# Side-chain replacements in a minibinder for a 2-oxoglutarate oxidoreductase subunit

The target was a putative bacterial 2-oxoglutarate oxidoreductase delta subunit: MALRGAIVVDNEKCKGCGVCLANCPTNTIALAKEVNSKGYNFAFMASPESCTGCTNCATVCPDSCITVYRVKI

The starting design was a 92-residue minibinder: PEEITYEAKNSKEKMSFTIGKDGTFEVEADFSKKGRPVIIVRSDGSSNATLSVEPDGNTHTITITDKNGTYTFTIIIDKDDPDNFKITFRRN

Backbone model:
Amino acid sequence: MALRGAIVVDNEKCKGCGVCLANCPTNTIALAKEVNSKGYNFAFMASPESCTGCTNCATVCPDSCITVYRVKI
Amino acid sequence: PEEITYEAKNSKEKMSFTIGKDGTFEVEADFSKKGRPVIIVRSDGSSNATLSVEPDGNTHTITITDKNGTYTFTIIIDKDDPDNFKITFRRN
């Protein structure tokens, strides 16, 4: 409630490894059913209301394709 | 409308600046995480503030709603190479 976050995934750099969703403590992230131009199911915010901007996903992403935004009170 | 541009090179820097009248929003950019910035926007409004982001390539439109109103920001991330970032913040 005190923290709100959002992420942006660079869809074309994402290879769909799933490490980000495995490390999301609030279960914000899923793999899309769509694929990018390289055939990968890219990550996205399936449950955006749950994101707190903790940055775990950006930290673990091997392709460095995640940008994190956070509102702090 | 105000626009602020920062250039980061091999950066572990955190930068902060104020956008809006009376310092309503404080923006902190942290470039220490894997070459992708972590962008923190402070609101002096409410613990129930909401945040959304609309991406369009390297241009992200951020919408924040708190007790004082709804505010939008444009973030432009210009990546010339792996170690060189140029980030523009624009209040609109």
């Amino acid at each position: 409630m005190a923290l709100r976050g959002a992420i942006v995934v660079d869809n074309e750099k994402c290879k769909g490894c799933g490490v980000c969703l495995a490390n999301c403590p609030t279960n914000t992230i899923a793999l899309a059913k769509e694929v990018n131009s390289k055939g990968y199911n890219f990550a996205f915010m399936a449950s955006p209301e749950s994101c707190t901007g903790c940055t775990n996903c950006a930290t673990v992403c091997p392709d460095s394709c995640i940008t994190v935004y956070r509102v702090k009170i | 409308p105000e626009e602020i541009t920062y250039e980061a090179k091999n950066s572990k820097e955190k930068m902060s600046f104020t956008i809006g009248k009376d310092g309503t929003f404080e923006v902190e950019a942290d470039f220490s995480k894997k070459g992708r910035p972590v962008i923190i926007v402070r609101s002096d409004g409410s613990s129930n503030a909401t945040l959304s982001v609309e991406p369009d390539g390297n241009t992200h439109t951020i919408t924040i709603t708190d007790k004082n109103g709804t505010y939008t920001f444009t973030i432009i991330i210009d990546k010339d190479d792996p170690d060189n970032f140029k980030i523009t913040f624009r209040r609109n």

The site centered on the target's C-terminal strand, I66 to K72. The binder's fourth strand paired with it through backbone hydrogen bonds, while binder L51, V53, H60 and I62 gathered around target Y69. All structures were modeled, so every binding effect is a prediction, not a measurement. Each mutant was made from, and compared with, the best design so far, called the template.

## 1. I39->W and S47->F

Introducing I39->W and S47->F lowered the predicted affinity. On the pairing strand, W39 kept the backbone bonds to target V68 and R70, and loop residue F47 reached target V71. However, binder P55 and I64 lost contact with target V8 and V71, respectively, suggesting that the added bulk disturbed packing elsewhere.

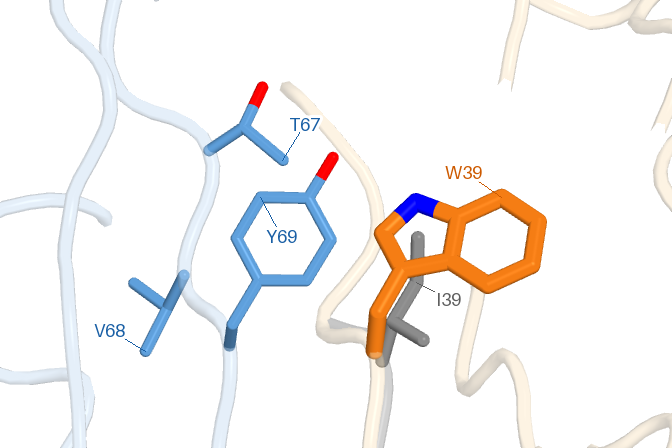
I39->W beside target T67, V68 and Y69, with the old side chain gray, the new one orange and target residues blue. These views use one predicted model apiece and draw its polar contacts as dashes; some don't hold up in repeat predictions, and the text doesn't count them.

## 2. H60->K

The H60->K mutant was predicted to fall far short of the template. On the binder's sixth strand, H60 had rested against target V8, T67 and Y69, hydrogen-bonding to the tyrosine. The mutant could not be placed reliably, perhaps because flexible, charged lysine substitutes poorly for a compact ring.

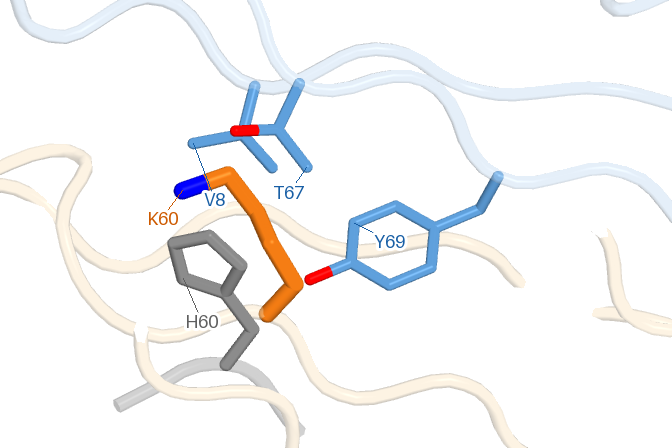
H60->K overlaid on the earlier pose, with target V8, T67 and Y69.

## 3. S46->N, S47->N and I62->V

By prediction, S46->N, S47->N and I62->V together left binding much the same. In the binder's loop, N46 still only grazed target I73, while N47 lay more closely against it. On the sixth strand, the shorter V62 still reached target Y69.

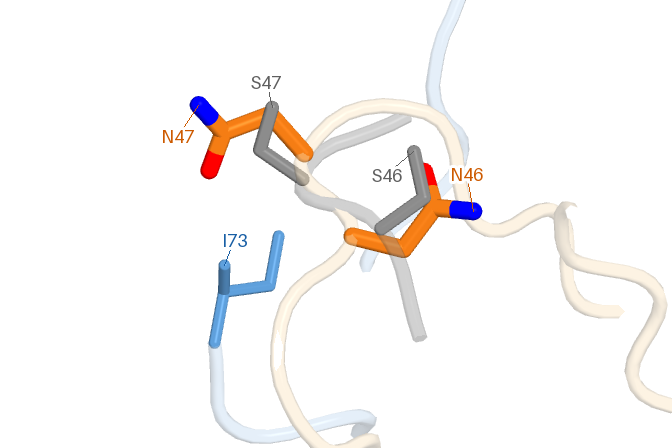
S46->N and S47->N near target I73.

## 4. K34->E, V53->L and I62->T

Introducing K34->E, V53->L and I62->T sharply reduced the computed affinity and left the binding mode uncertain. Loop residue K34 had hydrogen-bonded to the backbone of target T59, while strand residues V53 and I62 both touched target Y69. A larger leucine and a polar threonine may have spoiled that hydrophobic cluster, although the charge reversal could also have contributed.

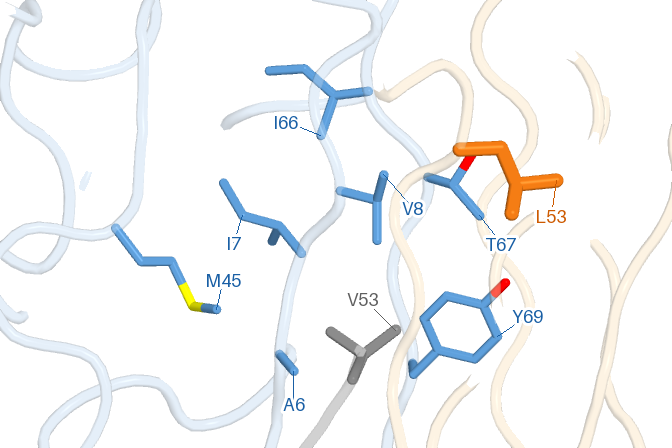
V53->L overlaid on the earlier pose, near target A6, V8 and Y69.

## 5. K34->L

The K34->L mutant performed about like the template in the prediction. Leucine gave up the hydrogen bond to target T59 and merely brushed target S64, so that bond appeared dispensable.

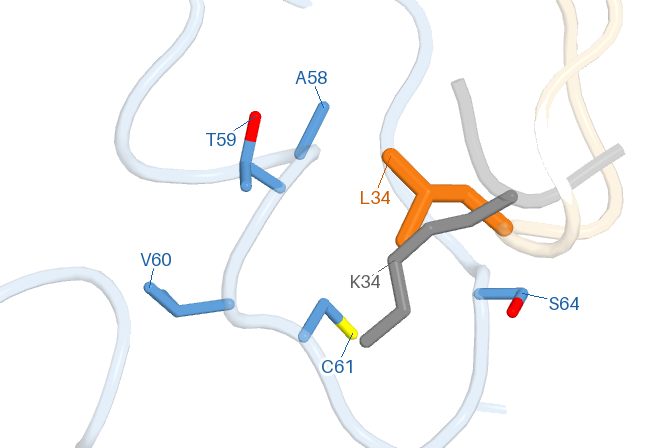
K34->L beside target A58, T59 and S64.

## 6. V41->N

According to the model, V41->N weakened binding, and no dependable pose emerged. Binder V41 had paired with the backbone of target R70 and K72. Asparagine offers the same backbone groups but favors strands less than β-branched valine does, which may have loosened the pairing.

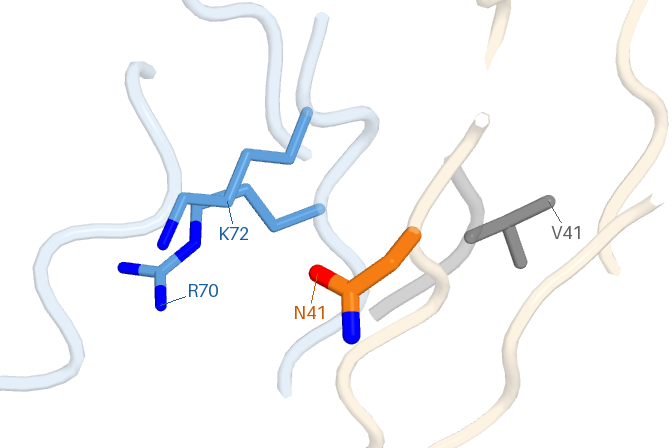
V41->N overlaid on the earlier pose, with target R70 and K72.

## 7. H60->S

Introducing H60->S greatly decreased the predicted affinity, leaving the binder's placement unresolved. Serine can hydrogen-bond but is probably too small to span target V8, T67 and Y69. Together with the lysine result, this suggested that histidine's shape mattered.

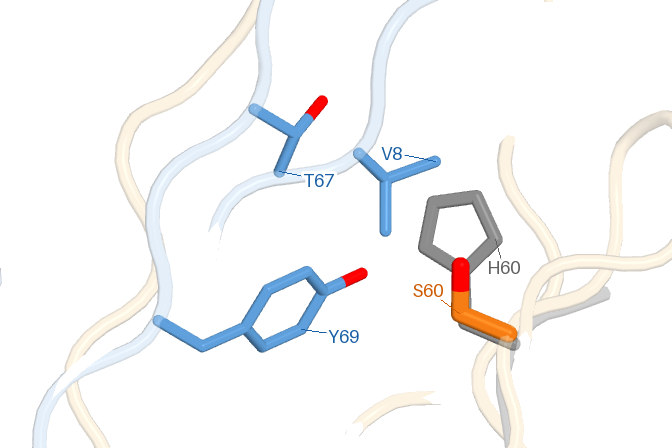
H60->S with target V8, T67 and Y69.

## 8. V41->D

The V41->D mutant was computed to underperform the template by a wide margin and had no trustworthy pose. Target R70 and K72 might seem to invite an acid, but aspartate, like asparagine, is a poor strand former, and its charge is costly to shield from water.

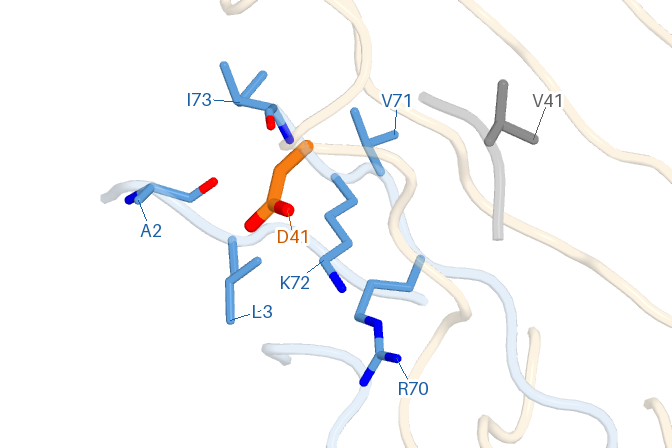
V41->D overlaid on the earlier pose, near target R70, V71 and K72.

## 9. R36->E and H60->M

On this prediction, R36->E with H60->M made binding far weaker, with no reliable arrangement of the complex. Loop residue R36 had formed a salt bridge with target D10, which glutamate would repel, and methionine lacks the ring and polar nitrogens of H60. Either change could have been responsible.

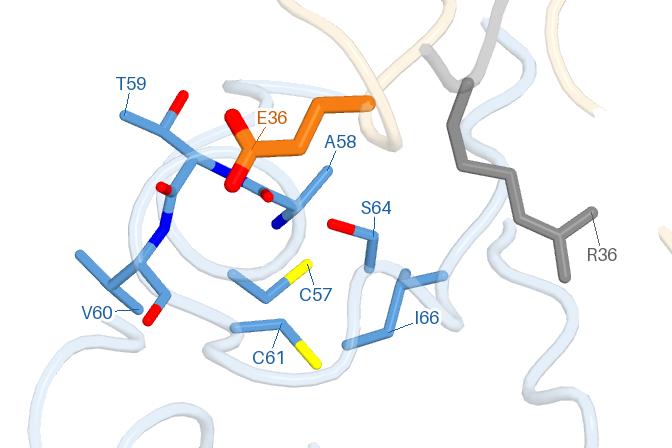
R36->E overlaid on the earlier pose, near target T59, S64 and I66.

## 10. V41->T

Introducing V41->T increased the predicted affinity, and this mutant became the template. The pose shifted: T41 lay against target K72 instead of pairing with its backbone, and binder V38 took over from I39 in bonding to target V68. Binder P37 gained contacts with target T55, V68 and R70, and binder R36 no longer sat near the like-charged target K13.

Unlike asparagine and aspartate, threonine retains valine's β-branching. It may therefore have preserved the strand while favoring an alignment displaced by about one residue.

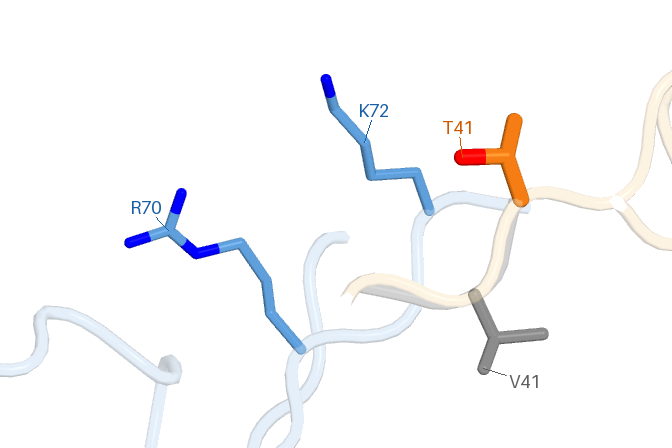
V41->T beside target R70 and K72.

## 11. P37->H and S47->D

The mutant carrying P37->H and S47->D roughly matched the template in predicted binding. Early in the pairing strand, H37 touched target T55 and V68 but no longer R70, while D47 only skimmed the target's termini. Binder K33, G35 and R36 gained hydrogen bonds to target A58 or S64, perhaps offset by lost packing on target T67 and Y69.

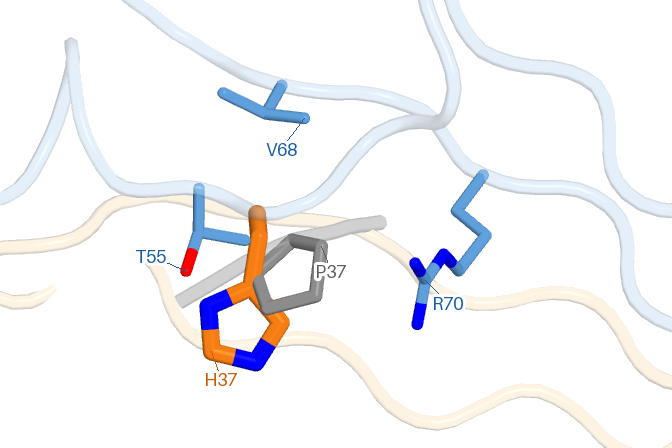
P37->H with target T55, V68 and R70.

## 12. S47->D

Alone, S47->D made no appreciable difference to predicted binding. Binder D47 and A49 both gained backbone hydrogen bonds to target R4, but these peripheral contacts brought no clear benefit.

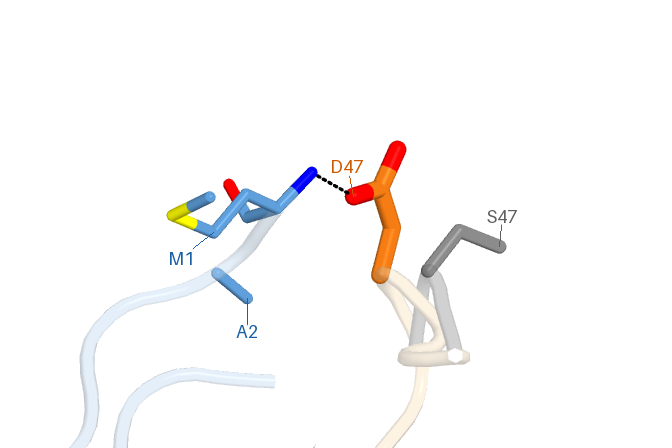
S47->D near target M1 and A2, with the old binder overlaid on the new pose.

## 13. R42->K

Introducing R42->K left the computed affinity essentially unchanged. At the far end of the binder's pairing strand, lysine kept both the positive charge and the backbone bond to target K72, as expected of a conservative replacement.

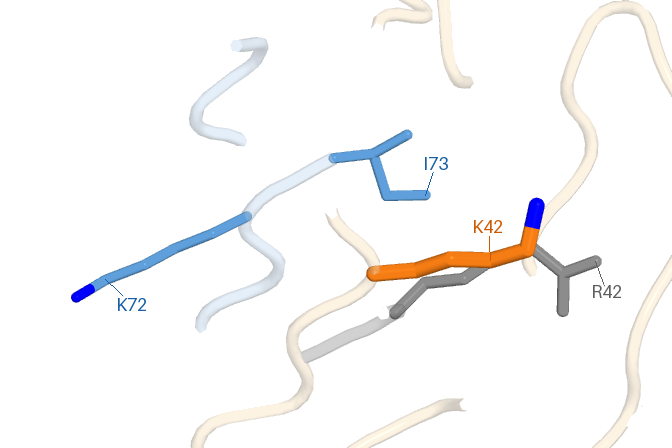
R42->K beside target K72 and I73.

## 14. P37->H and V38->M

The mutant combining P37->H and V38->M was predicted to outperform the template and took its place. Like valine, M38 paired with target V68 and R70 and lay against target Y69. Binder F31 gained contact with target T67, and binder K33 and G35 bonded to target S64 and A58, respectively.

Those loop bonds had also appeared in mutant 11 without an overall gain. Methionine's longer, adaptable side chain may thus have made the difference, but it was never tested alone.

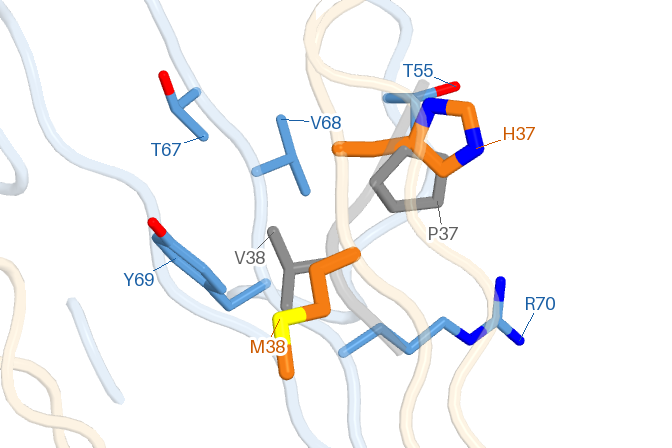
P37->H and V38->M with target T55, V68, Y69 and R70.

## 15. K34->R, S47->D and I77->P

In the model, K34->R, S47->D and I77->P together strengthened binding, and all were carried forward. Whereas K34 now only grazed target T59, R34 hydrogen-bonded to its backbone, plausibly helped by arginine's reach. D47 again made a backbone bond to target R4, and position 77, on the binder's seventh strand, had no persistent target contact before or after. No single replacement could be credited.

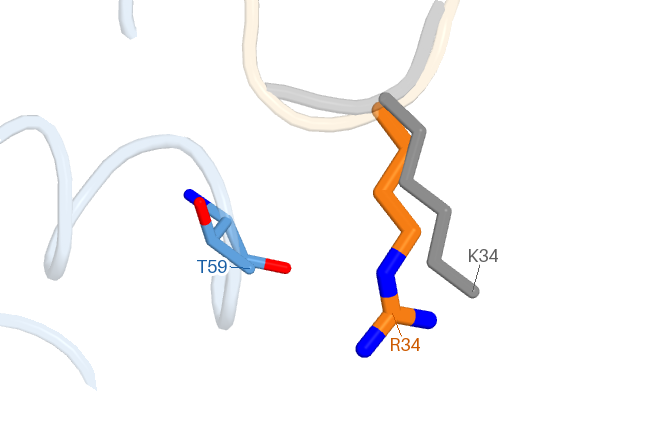
K34->R beside target T59.

## 16. I40->L, R42->Y and V53->P

Introducing I40->L, R42->Y and V53->P greatly lowered the predicted affinity. L40 and Y42 preserved their backbone pairing with the target. On the fifth strand, P53 still touched target A6 and V8 but lost target Y69, as did binder F31. Proline lacks an amide hydrogen and may have distorted the strand, though its effect was not isolated.

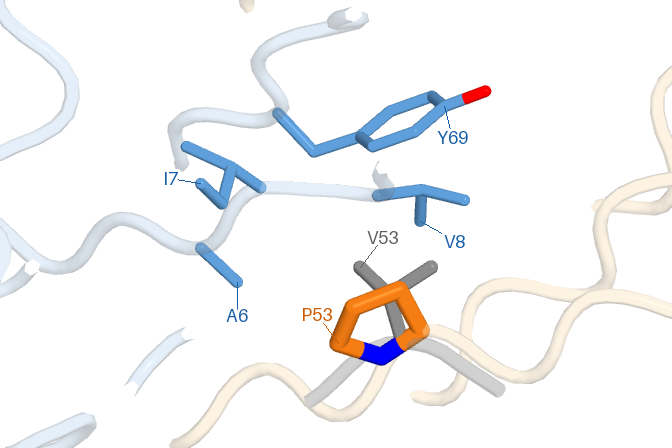
V53->P with target A6, V8 and Y69.

## The resulting design

Mutant 15 was the best overall, with a confidently modeled interface and far better predicted binding than the start. It carried K34->R, P37->H, V38->M, V41->T, S47->D and I77->P.

Its sequence was: PEEITYEAKNSKEKMSFTIGKDGTFEVEADFSKRGRHMIITRSDGSDNATLSVEPDGNTHTITITDKNGTYTFTIIPDKDDPDNFKITFRRN

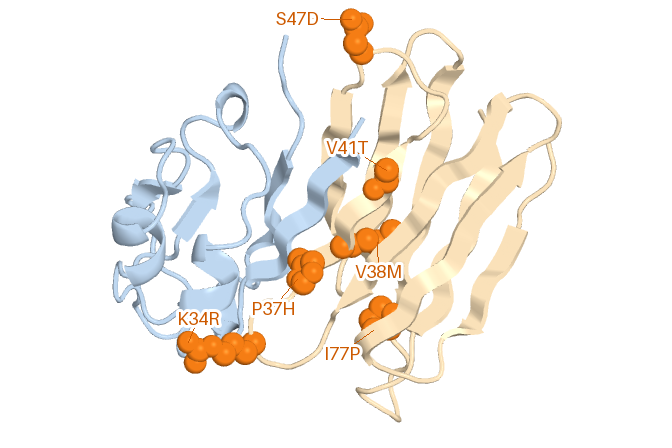
The final complex, with the target pale blue, the binder pale orange and side chains differing from the start shown as orange spheres.

## What this target wants

The predictions favored a binder strand paired with target V68, R70 and K72, ultimately through binder M38, I40 and R42. At binder position 41, β-branched threonine did best, whereas asparagine and especially aspartate were disfavored.

They also favored enclosing target Y69 with hydrophobic side chains at binder positions 31, 38, 51, 53 and 62, together with the hydrogen-bonding ring of H60. Binder L51 and I64 covered target V71. Every mutant that replaced H60 or V53 fared far worse, although V53 was changed only in combinations.

The flanking loops were more tolerant. The best design used R34 to reach target T59 and D47 to bond with target R4, but extra peripheral bonds did not always help. The predictions argued against replacing H60, disturbing the cluster around target Y69, or pairing bulky aromatics at binder positions 39 and 47.